# Side-chain replacements in a nanobody against an Alistipes protein

The target is a putative quorum-sensing-regulated virulence factor from Alistipes.

Target sequence: MRLTKTSIMPYGKYQGKPMSSVPADYLLWLRENKKCSPLVANYIDDNLSDLKKDAEQADRMRDNRRIMRSMYK

Starting nanobody, numbered sequentially along the chain: QVQLVESGGGLVQAGGSLRLSCAASGFTSSINYMAWYRQAPGKEREWVAAINTRTGLTRYADSVKGRFTISRDNAKNTVYLQMNSLKPEDTAVYYCNVQIIISELIAPTYWGQGTQVTVSA

Backbone model:
């Protein structure tokens, strides 16, 4: 049985939370740095396009906040 | 044969409390996580709380933090959900979930049949 979005993250900083609640950039980092078991790696690969979209969206939100702060300086 | 038996659901007034139980039996491997999920009519099943059965680490959804407490009987594969300060929004069928990690590739989950919680205004 493979992990799904409702499965529980089995270890690490976000253990005990549903996979859908683990930050996308954290999961991608685990995969890129080979810091995850095949169980978690398979979940990341199965959801890769969604995770990349979520991570890109988070980056845009961070950039917008930084830009807004510089405008109010 | 694997069994998950939920109990403790019912009708309660807003502000009241209920305690749910889930007894797990028939598992041949050690359980890694036990969790509670809920589903209101017309909504997706939503994670509520989880406990690591080996370490006791607990996690909660933001919507229930400070009101709900998950706990485990160390001598048995039984988990509890103490629900305080109940709101009509907590009305749902509550499901027990068990997650086992068998190998690096296989982590099956098992679901109970659910117990109804109804919170009246």
């Amino acid at each position: 049985m493979r992990l799904t979005k409702t499965s529980i993250m089995p270890y690490g900083k976000y253990q005990g939370k549903p996979m859908s609640s683990v930050p996308a950039d954290y999961l991608l980092w685990l995969r890129e740095n080979k810091k995850c078991s095949p169980l978690v790696a398979n979940y990341i690969d199965d959801n890769l396009s969604d995770l990349k979209k979520d991570a890109e969206q988070a980056d845009r939100m961070r950039d917008n906040r930084r830009i807004m702060r510089s405008m109010y300086k | 044969q694997v069994q998950l038996v939920e109990s403790g659901g019912g009708l309660v007034q807003a502000g009241g409390s209920l305690r749910l139980s889930c007894a797990a039996s028939g598992f041949t491997s050690s359980i890694n996580y036990m969790a509670w999920y809920r589903q209101a009519p017309g909504k997706e099943r939503e994670w509520v709380a989880a406990i690591n059965t080996r370490t006791g680490l607990t996690r909660y959804a933001d919507s229930v933090k400070g009101r709900f407490t998950i706990s485990r009987d160390n001598a048995k594969n039984t988990v509890y959900l103490q629900m305080n300060s109940l709101k009509p929004e907590d009305t749902a069928v509550y499901y027990c979930n068990v997650q086992i990690i068998i190998s690096e590739l296989i982590a099956p989950t098992y679901w109970g049949q659910g117990t109804q919680v109804t919170v009246s205004a």

All structures and binding effects described here come from computation rather than measurement.

## Arg59→Gly

The starting nanobody cannot be placed reliably on the target, so its CDR2 residue Arg59 has no assignable partners. With glycine there, computed binding goes down, and the starting sequence remains the working design. The mutant's placement is also uncertain, so contacts offer no explanation.

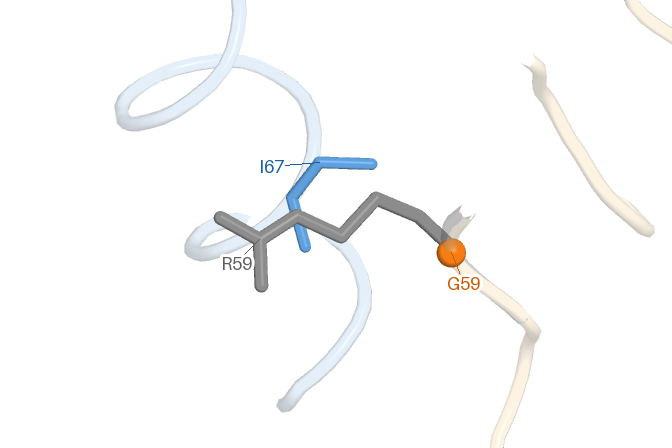
Arg59→Gly near target Ile67, with the old binder laid onto the new pose; in close-ups the old side chain is gray, the new one orange and target residues blue. The close-ups each come from a single predicted structure, whose polar contacts are dashed; a bond that most other predictions lack is treated as absent in the text.

## Pro108→Lys

Pro108, in CDR3, likewise has no known partners. The lysine mutant is a better predicted binder and becomes the working design. A credible pose now emerges, although Lys108 only grazes target Met1. Removing proline's backbone constraint may help the loop settle against the target.

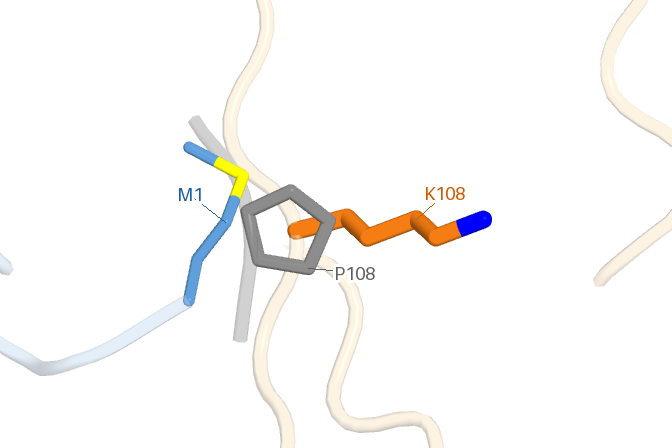
Pro108→Lys with target Met1.

## Glu104→Asp + Ile106→Tyr

In CDR3, Glu104 rests on target Pro38 and forms a main-chain hydrogen bond with Leu39, both helical residues, while Ile106 brushes target Met1 and Leu39. Computed binding is essentially unchanged, and neither replacement is kept. Asp104 preserves glutamate's contacts, as suits a bond made through the backbone. Tyr106 lies more fully against Met1 without evident benefit.

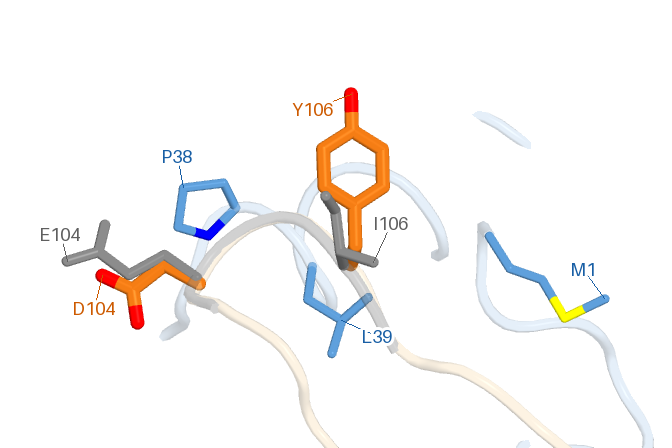
Glu104→Asp + Ile106→Tyr with target Met1, Pro38 and Leu39.

## Leu57→Phe + Ile106→Val

Leu57 of CDR2 lies against Gln15 in a target loop, and Ile106 has only its marginal contacts with target Met1 and Leu39. Computed binding goes up, and both replacements are adopted.

Each new residue keeps its predecessor's partners. Elsewhere, binder Asn32 takes over target Pro10 from Tyr33, which gains Gln15, and binder Ala50 meets target Gly16. The broad phenylalanine ring may seat this loop better, though the two replacements cannot be separated.

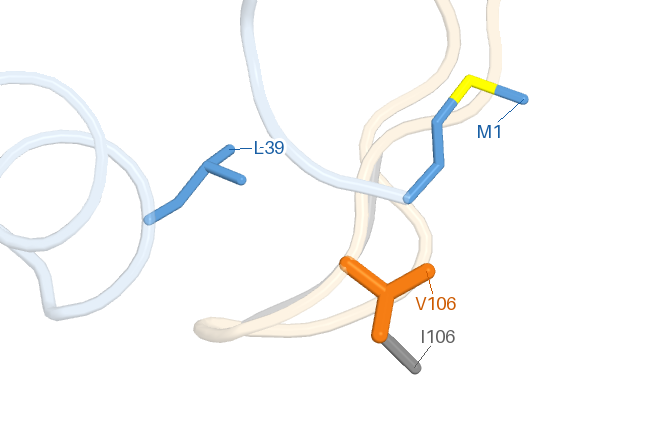
Ile106→Val with target Met1 and Leu39.

## Tyr33→Val + Arg59→Gln

Tyr33 of CDR1 covers target Ile8, Gln15 and Gly16 and hydrogen-bonds to Gln15. Arg59 bonds to the target backbone at Lys13 and Gln15 and runs along Tyr14, Gly16 and the like-charged Lys17.

This mutant is a much poorer predicted binder and is discarded. It has no dependable pose. Shortening both side chains probably weakens the hold on the target loop from two directions, with the share of each unknown.

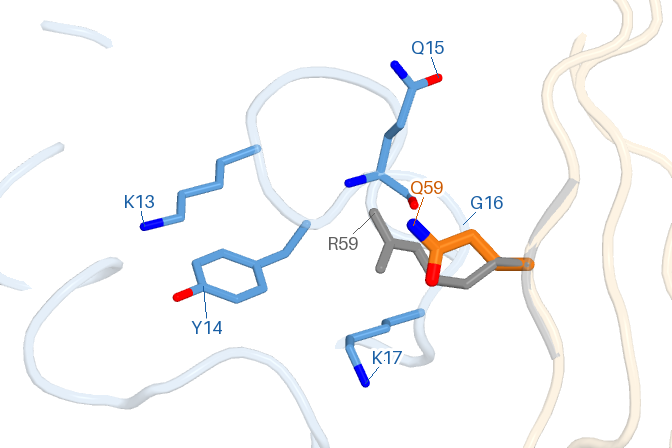
Arg59→Gln with target Lys13 to Lys17, the mutant laid onto the earlier design's pose.

## Tyr33→Trp + Leu105→Tyr

Tyr33 again starts against target Ile8, Gln15 and Gly16, while Leu105 of CDR3 contacts target Pro38. The pair gives a better predicted binder, which becomes the working design.

Trp33 retains those neighbours, extends to target Pro10 and hydrogen-bonds to its backbone instead of to Gln15. Tyr105 stays on Pro38. Binder Asn32 loses Pro10, and Asn52 loses a hydrogen bond to Gln15. Aromatic rings often stack well on proline, so either replacement could contribute.

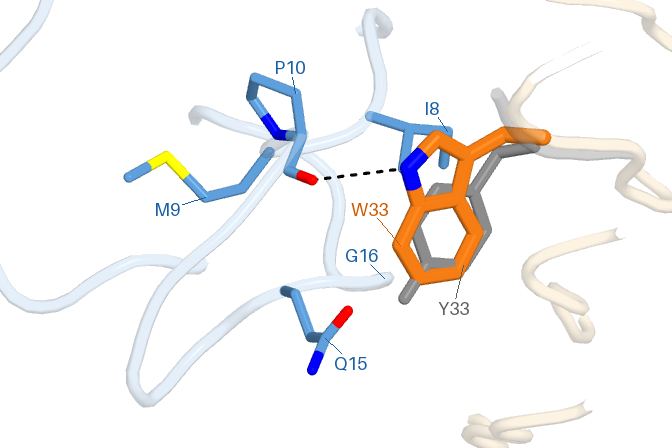
Tyr33→Trp with target Ile8, Met9, Pro10, Gln15 and Gly16.

## Arg59→Tyr + Ile101→Pro

Arg59 follows the target loop from Lys13 to Lys17, and Ile101 of CDR3 bridges target Pro10 and Leu39. Computed binding goes down sharply, so the working design stands.

Tyr59 touches Gln15 and Gly16 but lacks arginine's backbone hydrogen bonds, and Pro101 makes no lasting contact. Binder Ala35 and Phe57 lose target Ile8 and Gln15, respectively. Binder Asn52 regains its bond to Gln15, while Lys65 approaches the like-charged target Lys17. Losing polar anchoring and a hydrophobic bridge together plausibly explains the drop.

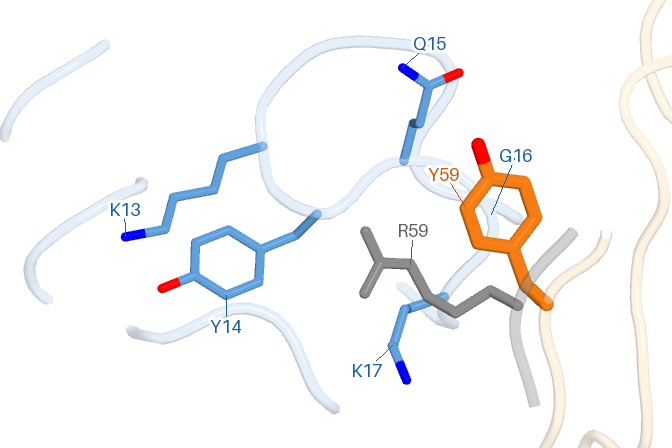
Arg59→Tyr with target Lys13 to Lys17.

## Val106→Tyr + Thr109→Glu

Both CDR3 residues are peripheral: Val106 skims target Met1 and Leu39, and Thr109 just reaches Met1. With these replacements computed binding goes up, and both are carried forward.

Tyr106 remains marginal, whereas Glu109 lies against target Met1 and Ser7 and hydrogen-bonds to the serine. Glutamate's longer reach and accepting carboxylate offer a likely explanation, although it is not tested alone.

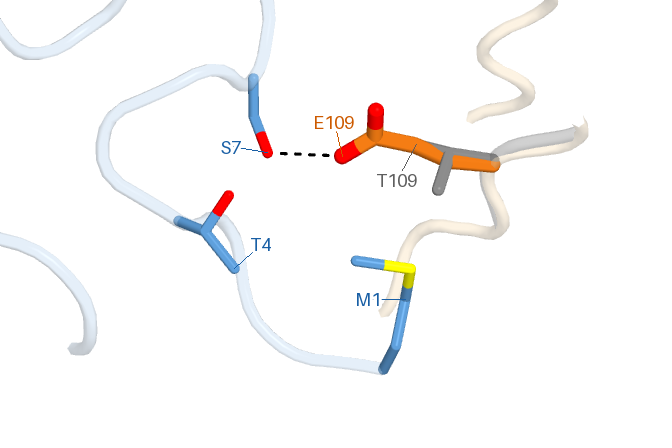
Thr109→Glu with target Met1, Thr4 and Ser7.

## Ser29→Asn

Ser29, in CDR1, has no persistent partner on the target. The mutant is about as good a predicted binder as the working design, which is retained. Asn29 also stays clear of the target, consistent with a neutral polar exchange outside the interface.

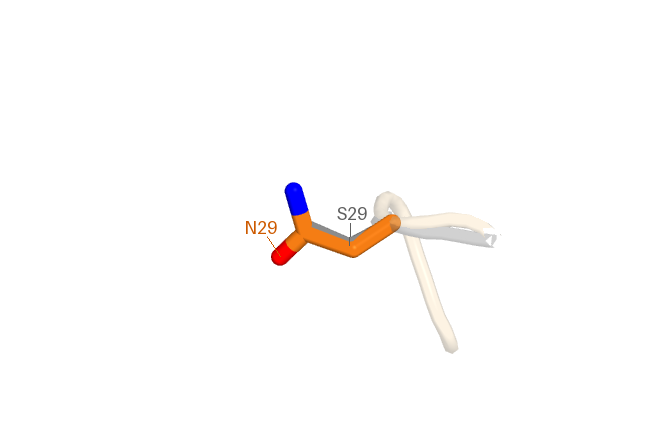
Ser29→Asn, with no target residue close enough to be drawn.

## Trp33→Phe

Trp33 spans target Ile8, Pro10, Gln15 and Gly16 and bonds to the Pro10 backbone. Phenylalanine makes a poorer predicted binder, so tryptophan stays.

Phe33 touches the same residues but cannot donate a side-chain hydrogen bond, and binder Ala35 loses target Ile8. This single replacement isolates the value of tryptophan, which probably lies in both its indole NH and its larger ring.

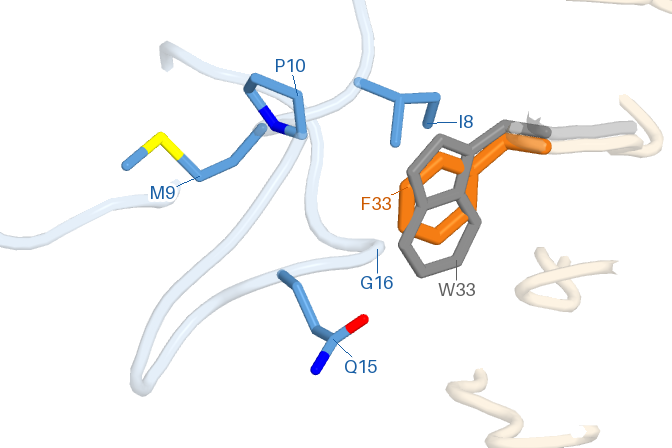
Trp33→Phe with target Ile8, Met9, Pro10, Gln15 and Gly16.

## Trp33→Tyr + Lys108→Leu

Trp33 holds the target loop around Pro10, while Lys108 has only a glancing contact with target Met1. Computed binding goes down steeply, and the mutant is set aside.

Tyr33 contacts Ile8, Pro10 and Gly16, but its hydrogen bond goes to Gln15 rather than the Pro10 backbone. Leu108 remains peripheral. The result fits a preference for tryptophan, yet these modest contact changes do not explain its size, and losing lysine may also matter.

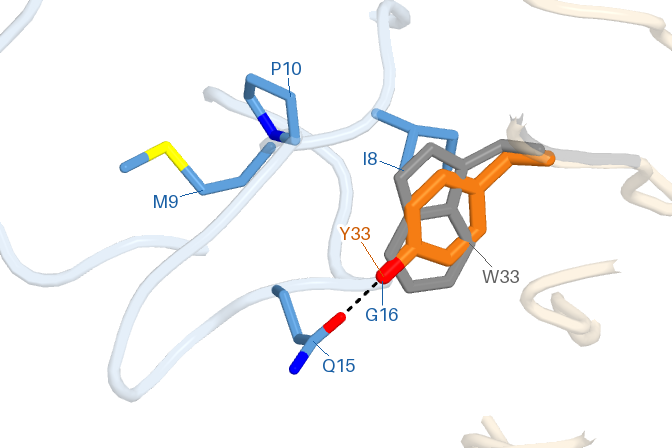
Trp33→Tyr with target Ile8, Met9, Pro10, Gln15 and Gly16.

## Ser29→Asn + Ser103→Asn

Neither Ser29 of CDR1 nor Ser103 of CDR3 consistently touches the target. Computed binding holds roughly level, and the serines are kept. The asparagines find no partners either, suggesting that both positions tolerate a small polar change.

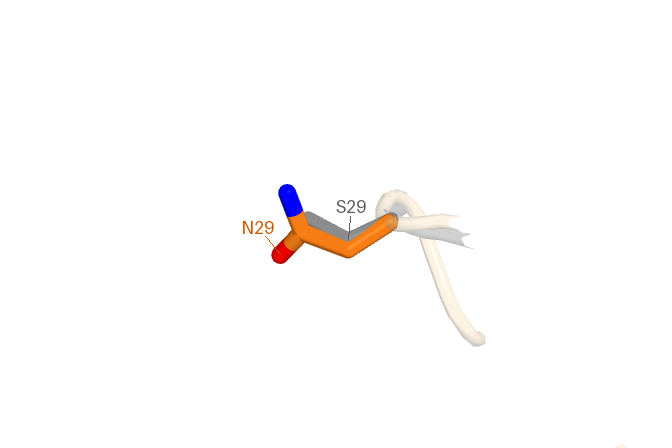
Ser29→Asn, with no target residue within drawing range.

## Ala50→Arg + Tyr106→Gly

Ala50 of CDR2 sits against target Gly16, and Tyr106 lightly touches target Met1 and Leu39. The result is a far poorer predicted binder, which is not retained. No reliable pose remains. Arginine may be too bulky for a position so close to the target backbone, and glycine may also loosen CDR3.

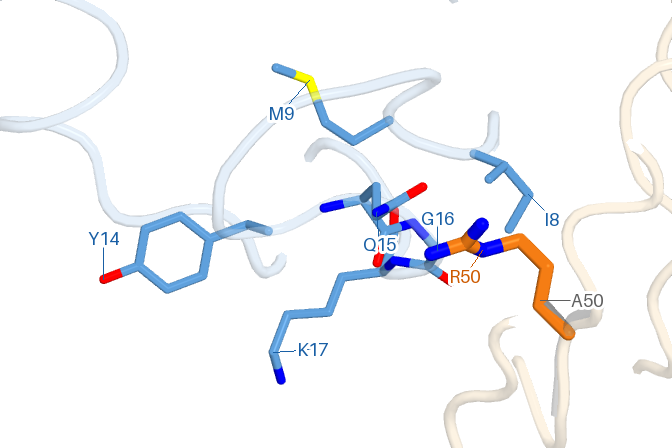
Ala50→Arg with target Ile8, Met9 and Tyr14 to Lys17, the mutant laid onto the earlier design's pose.

## Ala107→Gly + Glu109→Leu

Ala107 of CDR3 makes a main-chain hydrogen bond with target Met1 and nestles against Leu39. Glu109 contacts target Met1 and Ser7, hydrogen-bonding to the latter. Computed binding goes down greatly, leaving the working design unchanged.

Gly107 loses the backbone bond and only brushes its neighbours, while Leu109 keeps Met1 but loses Ser7. Added flexibility and the missing carboxylate probably combine to release the start of the target chain.

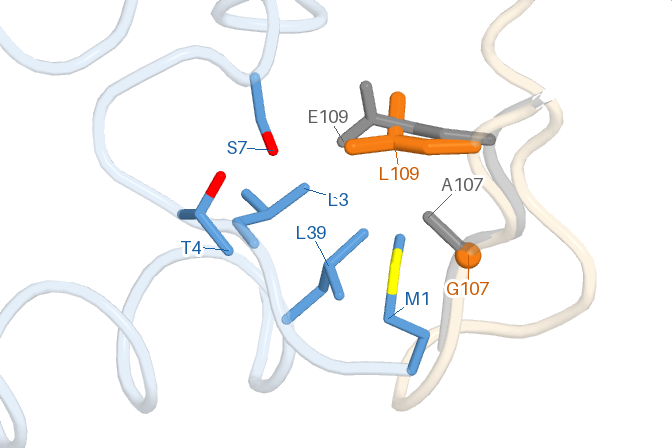
Ala107→Gly + Glu109→Leu with target Met1, Leu3, Thr4, Ser7 and Leu39.

## Arg59→Met + Ala107→Asp

Arg59 bonds to the backbone of target Lys13 and Gln15, and Ala107 sits between target Met1 and Leu39. Much poorer predicted binding follows, and both replacements are dropped. The mutant cannot be positioned with confidence. Methionine lacks arginine's hydrogen-bond donors, and aspartate would put charge beside hydrophobic Leu39, so either could be responsible.

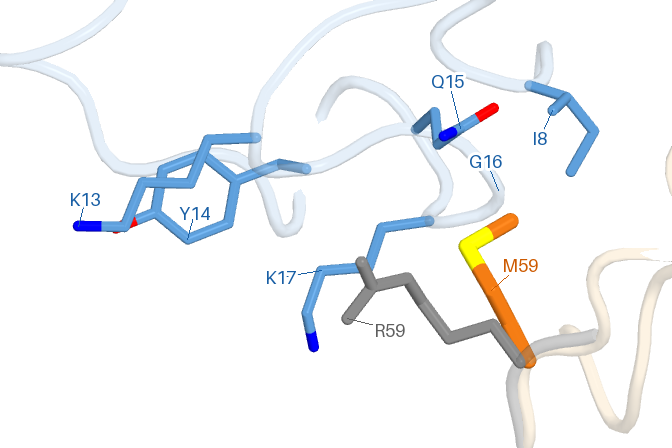
Arg59→Met with target Ile8 and Lys13 to Lys17, the mutant laid onto the earlier design's pose.

## Tyr106→Gly + Ala107→Arg

Tyr106 grazes target Met1 and Leu39, which its neighbour Ala107 engages more closely. Computed binding goes down by a wide margin, and the mutant is rejected.

Gly106 stays marginal. Arg107 keeps the main-chain bond, lies along target Met1 and Leu3, and hydrogen-bonds to Ser7 and the Arg2 backbone. However, it leaves Leu39, as does binder Ile101, and Glu109 loses Ser7. The new contacts seem to displace more useful ones, though glycine's effect cannot be separated.

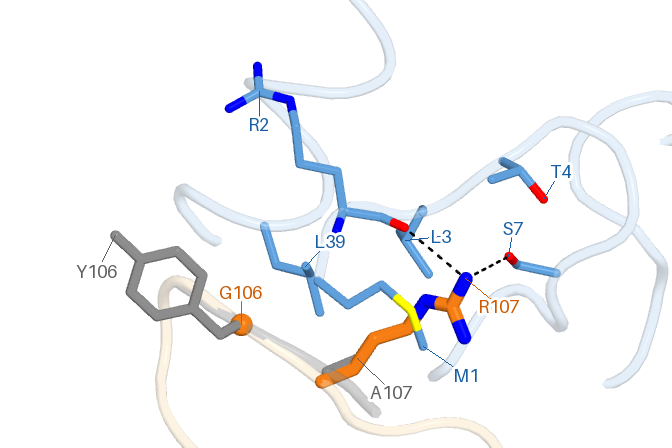
Tyr106→Gly + Ala107→Arg with target Met1 to Thr4, Ser7 and Leu39.

## Arg59→Gly + Lys108→Arg

Arg59 lines the target from Lys13 to Lys17, and Lys108 is at the fringe of target Met1. This mutant is a poorer predicted binder, so the working design is kept.

Gly59 has no lasting target contact, while Arg108 remains as peripheral as lysine. Losing the bonds and packing of Arg59 is the likelier cause, apparently outweighing any relief from repulsion by Lys17.

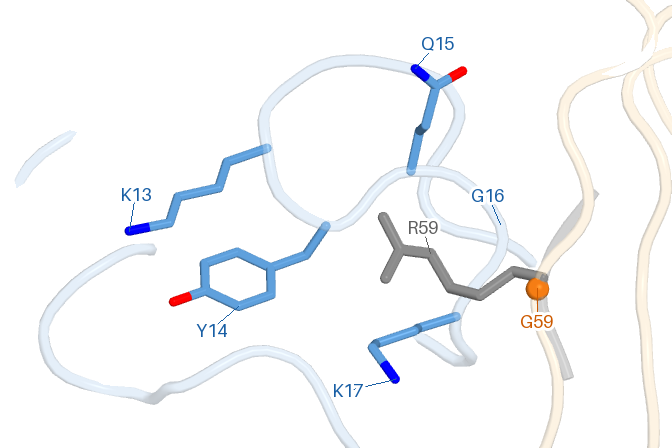
Arg59→Gly with target Lys13 to Lys17.

## Tyr106→His

Tyr106 makes only light contact with target Met1 and Leu39. Histidine leaves computed binding about where it was, and tyrosine is retained. His106 touches the same residues just as lightly, suggesting that the type of ring matters little here.

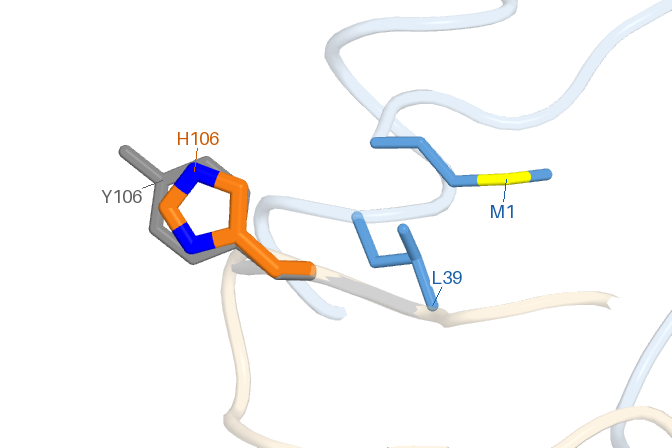
Tyr106→His with target Met1 and Leu39.

## The resulting design

The best design carries Tyr33→Trp + Leu57→Phe + Leu105→Tyr + Ile106→Tyr + Pro108→Lys + Thr109→Glu. It is a far better predicted binder than the starting nanobody, with a moderately confident modelled interface.

Final sequence: QVQLVESGGGLVQAGGSLRLSCAASGFTSSINWMAWYRQAPGKEREWVAAINTRTGFTRYADSVKGRFTISRDNAKNTVYLQMNSLKPEDTAVYYCNVQIIISEYYAKEYWGQGTQVTVSA

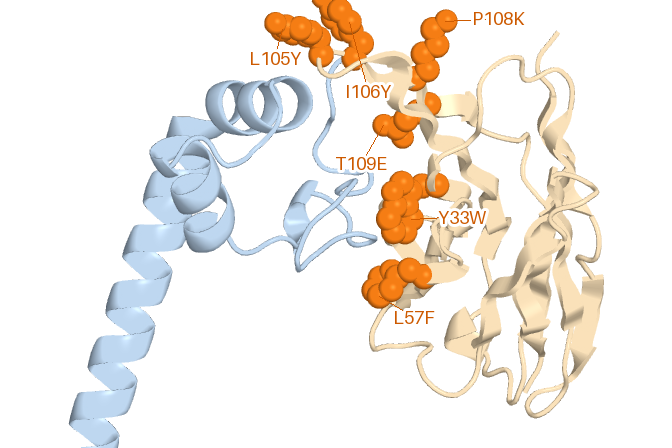
The whole final complex, with the target pale blue, the binder pale orange and side chains that differ from the start as orange spheres.

## What the target asks of a binder

Along the target loop from Thr6 to Pro18, the predictions favor broad side chains and hydrogen bonds to the backbone. Binder position 33 is best served by tryptophan, which covers the loop and bonds to Pro10. Position 59 favors arginine, whose reach and donors engage Lys13 and Gln15 despite nearby Lys17. A small residue at 50 and phenylalanine at 57 fit against target Gly16 and Gln15, although neither is tested alone. Binder Ala35 and Gln99 meet target Ile8, framework Tyr37 bonds to Thr6, and framework Trp47 rests on Lys17 and Pro18; these binder positions are never varied.

Around target Met1, Ser7, Pro38 and Leu39, the predictions favor a CDR3 with hydrophobic Ile101, a main-chain bond from 104, a ring at 105, compact Ala107 and an acceptor such as Glu109. This evidence comes from paired replacements. Lysine is preferred to proline at 108 despite little contact, while binder positions 29, 103 and 106 tolerate conservative changes.

The predictions argue against smaller side chains at 33, replacing Arg59, or adding bulk at 50. They also disfavor combinations that put proline at 101, glycine at 106 or 107, or charge at 107, even when new contacts appear.